Minibinder variants against a predicted SnoaL-like enzyme from Glycomyces

The target was a predicted SnoaL-like aldol condensation-catalyzing enzyme from Glycomyces, possibly a single domain of it: MTTDKKQIIRTALAELFGSGGTDALEPYLKDDFTDRGPGIVASGKDEWLEAVRRIPAADMKIEIRLLLEDGDHVTMLSRRWLPWAGHWIAAADVWRFEGDRIAEHVEVFQPIPEDAAAPVPHSLMP

The starting design was a 67-residue minibinder: MTKEEKLIKKALISAGLIYMGFPDESDEELLEKAVKFQLKYDPDAKDPKKTKKIAKKAVKILRKRNS

In silico complex, binder last:
Amino acid sequence: MTTDKKQIIRTALAELFGSGGTDALEPYLKDDFTDRGPGIVASGKDEWLEAVRRIPAADMKIEIRLLLEDGDHVTMLSRRWLPWAGHWIAAADVWRFEGDRIAEHVEVFQPIPEDAAAPVPHSLMP
Amino acid sequence: MTKEEKLIKKALISAGLIYMGFPDESDEELLEKAVKFQLKYDPDAKDPKKTKKIAKKAVKILRKRNS
Repeated sequence: MTTDKKQIIRTALAELFGSGGTDALEPYLKDDFTDRGPGIVASGKDEWLEAVRRIPAADMKIEIRLLLEDGDHVTMLSRRWLPWAGHWIAAADVWRFEGDRIAEHVEVFQPIPEDAAAPVPHSLMP
Repeated sequence: MTKEEKLIKKALISAGLIYMGFPDESDEELLEKAVKFQLKYDPDAKDPKKTKKIAKKAVKILRKRNS
């Protein structure tokens, strides 16, 4: 049986940036799931689920530029609208799976200069 | 986890969200924006002095994590 790890991530992000909910993601997180990003460092699924409630994800936008699966890893390049800052950032995310469950997530980011923010269809550039 | 540790973890999220938009600002500017964000959006952030004290600890942690 082959797990479509990319589809798990797509479905989770569609919910998170749509309604702010985490119902689609929650069953796929390991109990000891860890997250390391610009402000969130969570050790454990419950800590992360509580933390994500503080993120106004439904007010943000996400545009996925690349979503790749290689073995146990899913890697994403995206751009995100930050309403509190009034500009876009580029973000790279990696999820590491153990079997059918997500064990780890890491995120790095870079602001996109305002004059470079215009969308270019199908471009890898954010 | 202590009450203070819980408050610092909440403030870290606010500081991180501000940092993502303004990563090059000084610690004082980041702190100022993070305090404003918390006073506006966190129902538990009622006292500006306490909010600033907690946010200052969170900004310090954030800078260590991202240095």

The site on the target combined a helical stretch (Glu47, Glu50, Ala51, Arg53 and Arg54) with a largely nonpolar surface built from loops (Pro38, Gly39, Ile55, Pro56, Trp84, Ala85 and Pro111) and strands (Val41, Leu82, His87, Ile89 and Phe109). The binder had three helices and met the site mainly through the first helix and the loop after it.

All structures and binding effects described here were computed, not measured. Each variant was made from the working design, meaning the best one up to that point, and compared with it.

1. The M20I variant was predicted to engage the target far less strongly than the starting design did. The binder's Met20, near the end of the first helix, had rested against the target's Pro38, Ile89 and Phe109, and with isoleucine there the model found no reliable bound arrangement. Both residues are hydrophobic, but isoleucine is shorter and branches next to the backbone, so it may have been unable to follow methionine's path between those side chains.

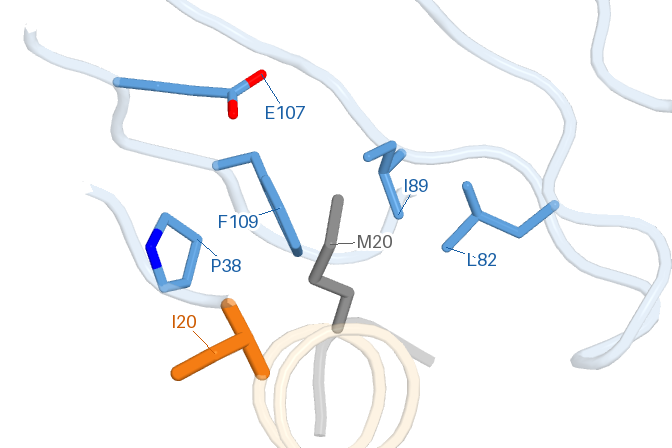
M20I beside target Pro38, Ile89 and Phe109, with the old side chain in gray, the new one in orange and target residues in blue, as in all the close-ups. Throughout, dashed lines are the polar contacts of just the one model drawn; the text counts only contacts that most of the models share.

2. Y19P came out as highly unfavorable for predicted binding. The binder's Tyr19 had leaned on the target's Phe109, whereas the proline variant could not be placed with confidence. Proline removes the aromatic ring and also the backbone NH that a helix uses for hydrogen bonding, so it could have cost a contact and distorted the end of the first helix at once.

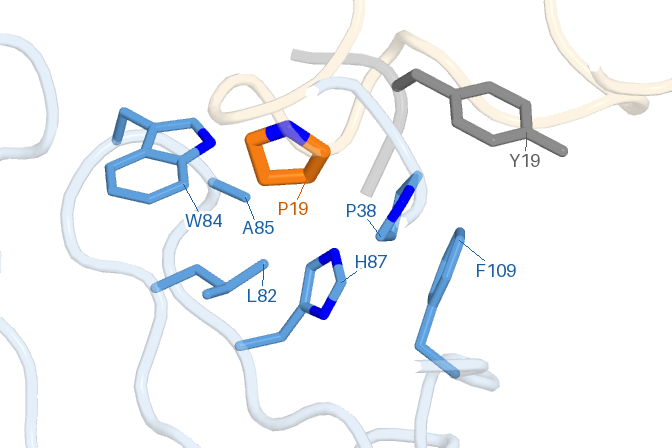
Y19P overlaid on the earlier design's pose, near target Pro38, Trp84 and Phe109.

3. The M20F variant was expected to bind much less tightly than the working design. No dependable complex emerged to replace methionine's contacts with the target's Pro38, Ile89 and Phe109. Phenylalanine offers plenty of nonpolar surface, but as a broad, rigid ring. Taken with isoleucine, it suggested that shape mattered here more than hydrophobicity alone.

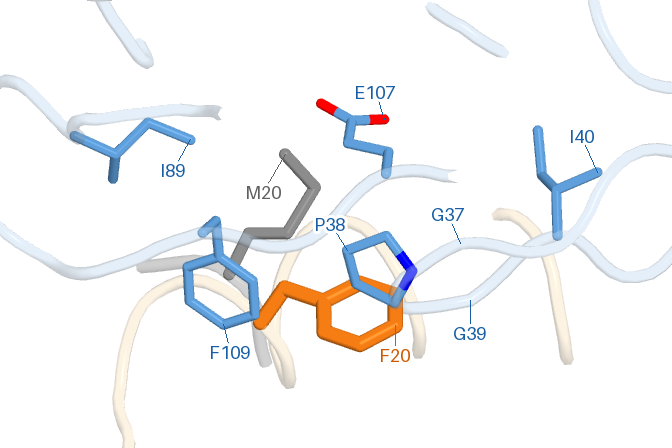
M20F overlaid on the earlier design's pose, among target Pro38, Gly39, Ile89 and Phe109.

4. Applied together, K9Y and P23A strongly disfavored binding in the model. The binder's Lys9, in the first helix, had formed a salt bridge with the target's Glu47, and its Pro23, in the following loop, had sat against the target's Phe109 and Pro111. The variant had no well-defined pose. Tyrosine cannot supply the positive charge, and alanine gives up proline's ring and backbone rigidity, but the damage could not be assigned to either one.

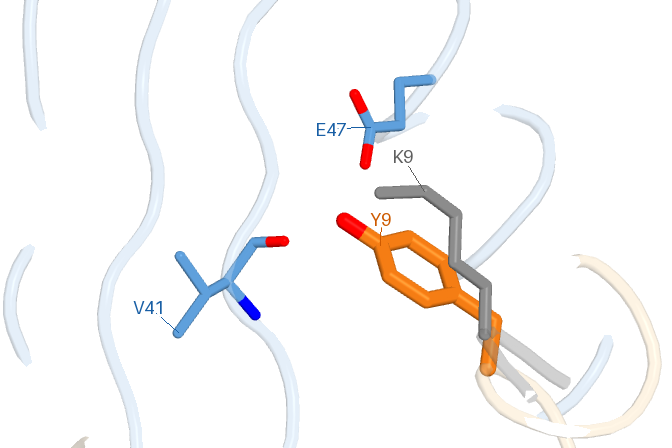
K9Y overlaid on the earlier design's pose, next to target Val41 and Glu47.

5. For K10L with E29K, the model expected binding to rise. The binder's Lys10 had lain against the target's Arg54, putting like charges close together. Leucine kept the packing without that repulsion, and the binder's Asp44 gained a salt bridge with the same arginine. Position 29, in the second helix, made no lasting target contact as either glutamate or lysine. Relief of the repulsion was the likelier explanation, although the changes were not tested separately. Both were carried into the working design.

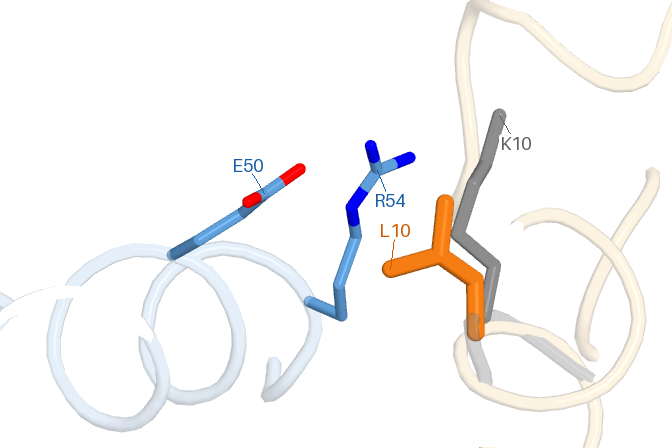
K10L beside target Glu50 and Arg54.

6. The A55L variant was predicted to engage the target far more weakly than the working design. The binder's Ala55, in the third helix, had no persistent contact with the target, yet leucine there left the binding mode uncertain. Interface contacts did not explain this. One possibility is that the larger side chain disturbed the packing of the binder's own helices.

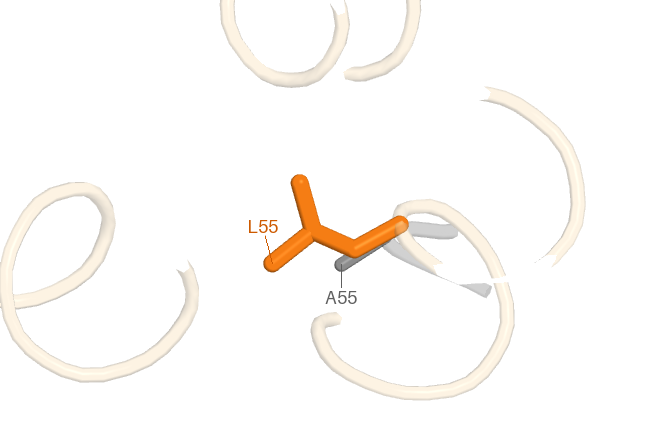
A55L overlaid on the earlier design's pose, with no target residue close enough to be drawn.

7. F37I was computed to be very unfavorable for binding. From the second helix, the binder's Phe37 had reached the target's Pro56 and Trp84, and the isoleucine variant did not settle into a credible complex. Aromatic rings pack well against proline and tryptophan, and a shorter, branched side chain probably could not cover the same surface.

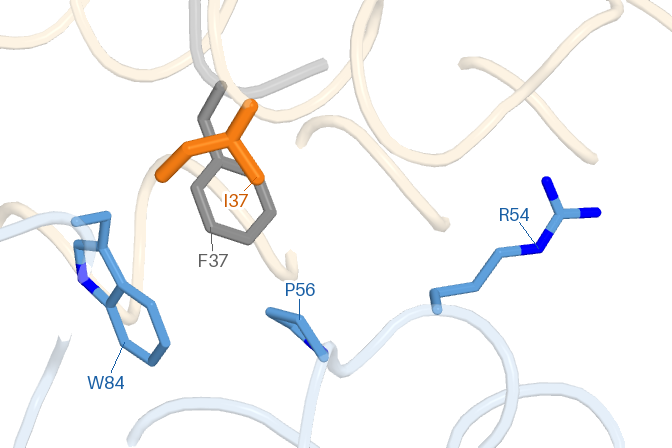
F37I overlaid on the earlier design's pose, near target Arg54, Pro56 and Trp84.

8. The D42L variant was expected to bind far less tightly than the working design. The binder's Asp42, in the loop after the second helix, had been salt-bridged to the target's Arg54. With leucine, the model could not position the binder reliably. Leucine had been acceptable against this arginine at position 10, but there it replaced a repelling charge. Here it replaced an attracting one, which likely accounted for the difference.

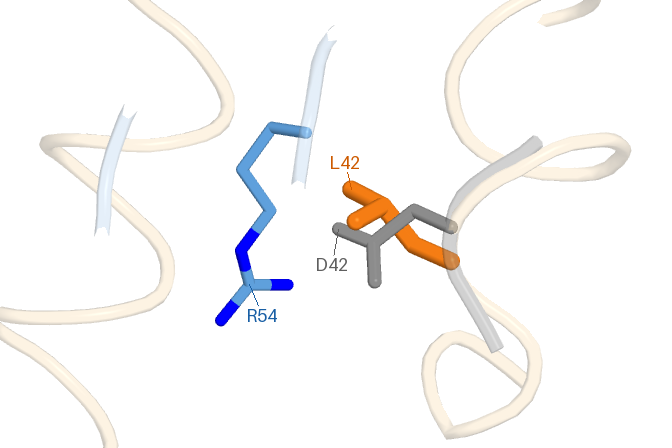
D42L overlaid on the earlier design's pose, beside target Arg54.

9. Combining Y41D and D44K heavily disfavored predicted binding. The binder's Tyr41, in the second helix, had covered the target's Pro56, while Asp44, in the next loop, had paired with the target's Arg54. No convincing pose remained. The variant traded a ring for a small acid on a nonpolar contact and also reversed a charge facing the arginine, and either might have been enough.

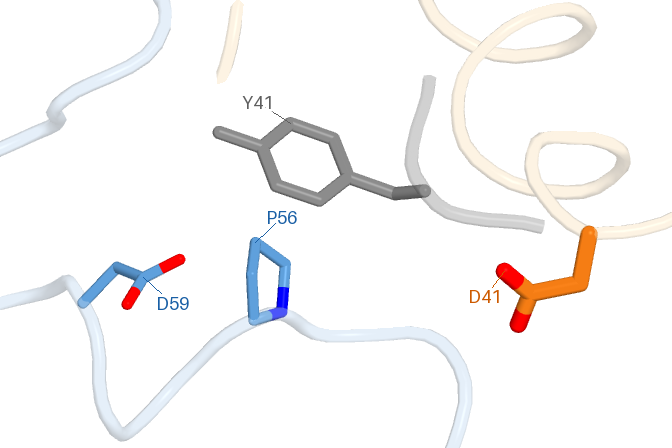
Y41D overlaid on the earlier design's pose, near target Pro56 and Asp59.

10. For L17M with I18L, the model expected binding to fall steeply. In the first helix, the binder's Leu17 had packed against the target's Ile55 and Trp84, with a backbone hydrogen bond to the tryptophan, and Ile18 had also touched Trp84. Although both swaps were conservative, the variant lacked a trustworthy pose. The fit around Trp84 may have been sensitive to shape, but this variant alone could not show which change was responsible.

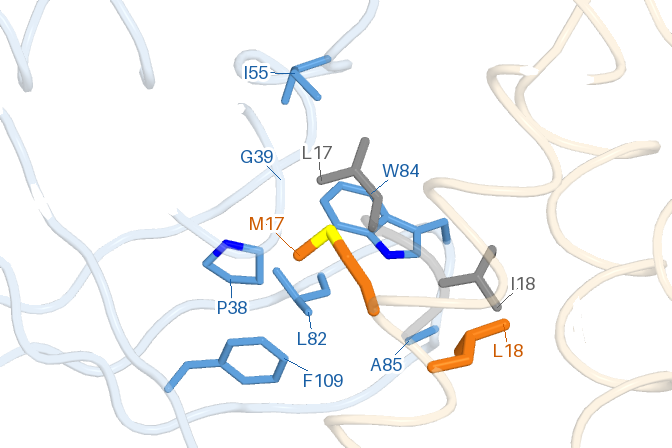
L17M and I18L with target Gly39, Ile55, Leu82 and Trp84.

11. The L10W variant was predicted to engage the target more strongly than the working design did. The binder's Leu10 had touched only Arg54 on the target, whereas tryptophan spread across Glu50, Ala51 and Arg54. A large, flat indole can cover the face of a helix and lie along an arginine side chain without repelling it, which plausibly explained the gain. Trp10 went into the working design.

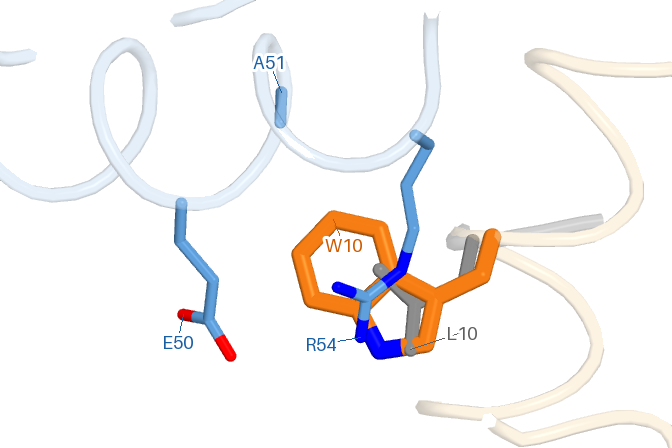
L10W beside target Glu50, Ala51 and Arg54.

12. M20L was markedly unfavorable for modelled binding. The binder's Leu20 still met the target's Pro38, Ile89 and Phe109, just as methionine had, so the contacts did not account for the large drop. With isoleucine, phenylalanine and leucine all faring badly, the simplest inference was that this spot suited a slender, flexible, unbranched side chain.

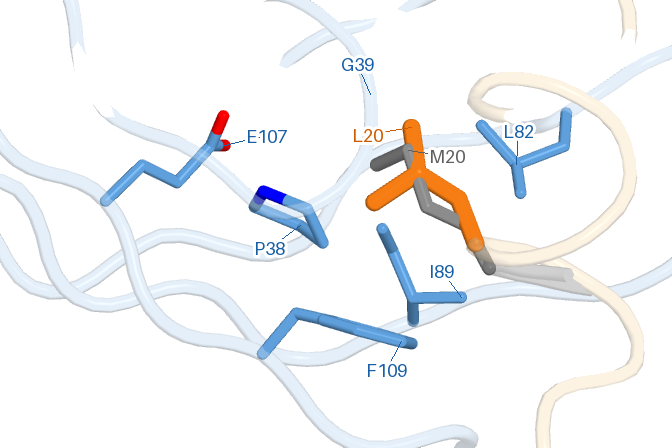
M20L among target Pro38, Leu82, Ile89 and Phe109.

13. The variant carrying G16S and L17G was expected to bind much more weakly than the working design. The binder's Gly16 had only grazed the target's Pro38 and Gly39, while Leu17 had packed against Ile55 and Trp84. The model gave no secure placement afterward. Serine may have crowded a close approach, and glycine at 17 both removed a hydrophobic side chain and could have loosened the helix. Their effects were not separated.

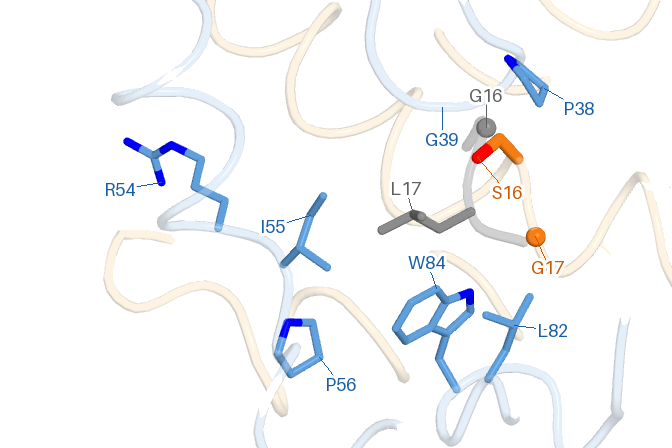
G16S and L17G with target Pro38, Gly39, Ile55 and Trp84.

14. Applied to the working design, K9R disfavored predicted binding, though less severely than the other losses so far. Like lysine, the binder's Arg9 packed against the target's Glu47 and formed a salt bridge with it, and it added a hydrogen bond to the backbone of the target's Val41. The contacts therefore offered no explanation for the decline, and they showed that an extra hydrogen bond need not improve a design.

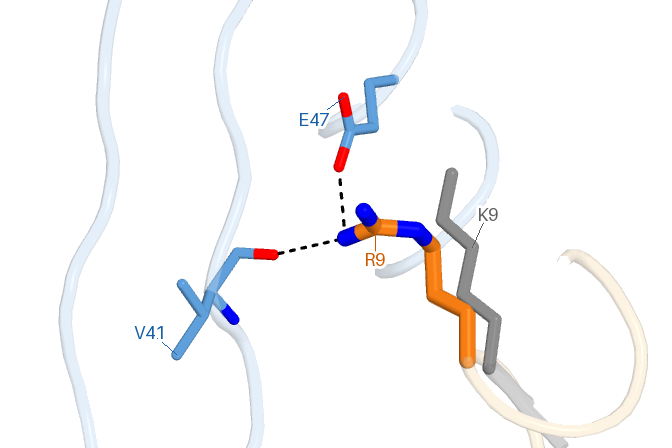
K9R next to target Val41 and Glu47.

15. For I13A with D44S, the model expected a large fall in binding. The binder's Ile13, in the first helix, had been seated against the target's Ala51 and Arg54, and Asp44 had made a salt bridge with that arginine. The variant's position on the target was left unresolved. Losing nonpolar bulk and a complementary charge around the same target residue was a plausible cause, with neither change isolated.

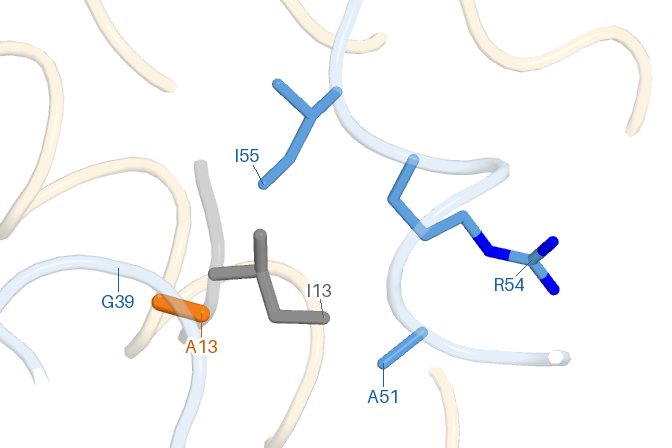
I13A overlaid on the earlier design's pose, near target Ala51, Arg54 and Ile55.

16. The L17M variant was predicted to engage the target more strongly than the working design did. The binder's Met17 kept leucine's contacts with the target's Ile55 and Trp84, including the backbone hydrogen bond, and also reached Gly39. Elsewhere, the binder's Asp42 came to pack against Arg54, while Asp44 ended up near the like-charged Glu50 of the target. Methionine's longer, more flexible chain probably filled the space better, and it was carried forward. This cast suspicion on I18L in variant 10, although that variant also had leucine rather than tryptophan at position 10.

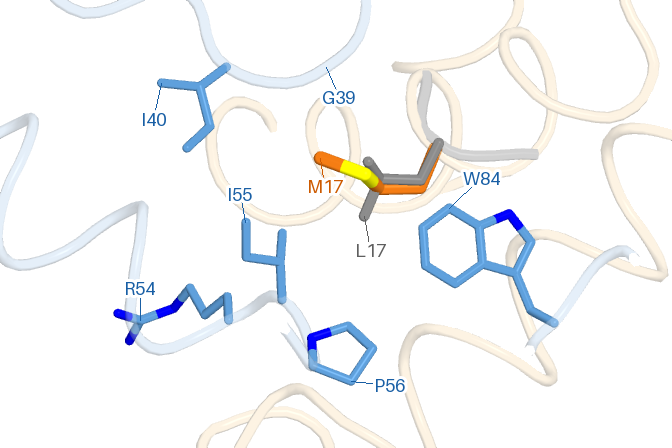
L17M with target Gly39, Ile55 and Trp84.

17. Together, W10L and I13V were roughly neutral for predicted binding. The binder's Leu10 kept the target's Glu50 and Arg54 but lost Ala51, while Val13 kept Ala51 and lost Arg54. The binder's Tyr19 also picked up a contact with the target's Pro38. Since tryptophan had beaten leucine in variant 11, either valine compensated or the larger ring mattered less once Met17 was present. The working design stayed as it was.

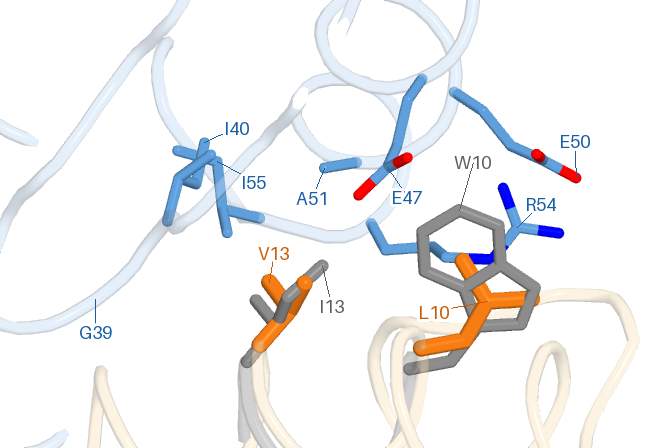
W10L and I13V facing target Glu50, Ala51, Arg54 and Ile55.

The best design overall was variant 16, which differed from the start by K10W, L17M and E29K. It was predicted to bind far better than the starting design, with a confidently modelled interface. Its sequence was: MTKEEKLIKWALISAGMIYMGFPDESDEKLLEKAVKFQLKYDPDAKDPKKTKKIAKKAVKILRKRNS

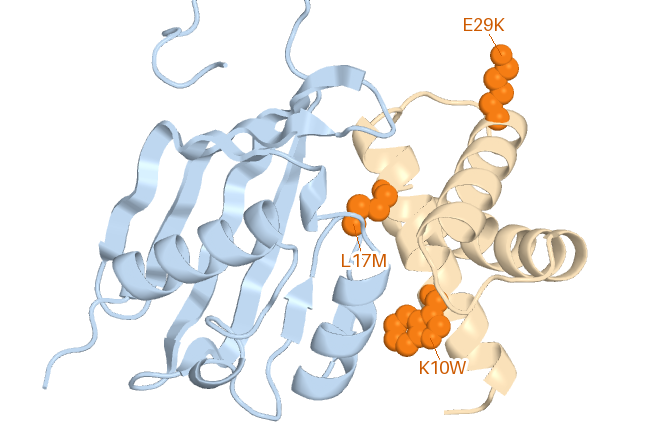
The whole final complex, with the target in pale blue, the binder in pale orange and the side chains that differ from the start as orange spheres.

For this target, the predictions favored a binder whose first helix presented well-fitted hydrophobic side chains. Methionine at binder position 20 faced the target's Pro38, Leu82, Ile89 and Phe109, and none of the branched or aromatic replacements tried could stand in for it. Methionine was also preferred at 17, against the target's Gly39, Ile55 and Trp84. Binder rings covered the neighboring surface, with Phe37 on Pro56 and Trp84 and Tyr19 on Phe109. The binder's Ile18, Pro23 and Tyr41 looked worth keeping too, though each was changed only alongside another residue.

Around the target's Arg54, the predictions favored uncharged packing from the binder's first helix and negative charge from its loop. That meant tryptophan at 10 with isoleucine at 13 (leucine with valine did about as well), and aspartate at 42 and probably 44. Lysine was the best residue tried at binder position 9, opposite the target's Glu47. They argued against positive charge next to Arg54, proline at binder position 19, stripping side chains from the first helix's contact face, and extra bulk at binder position 55, even though it lay away from the target.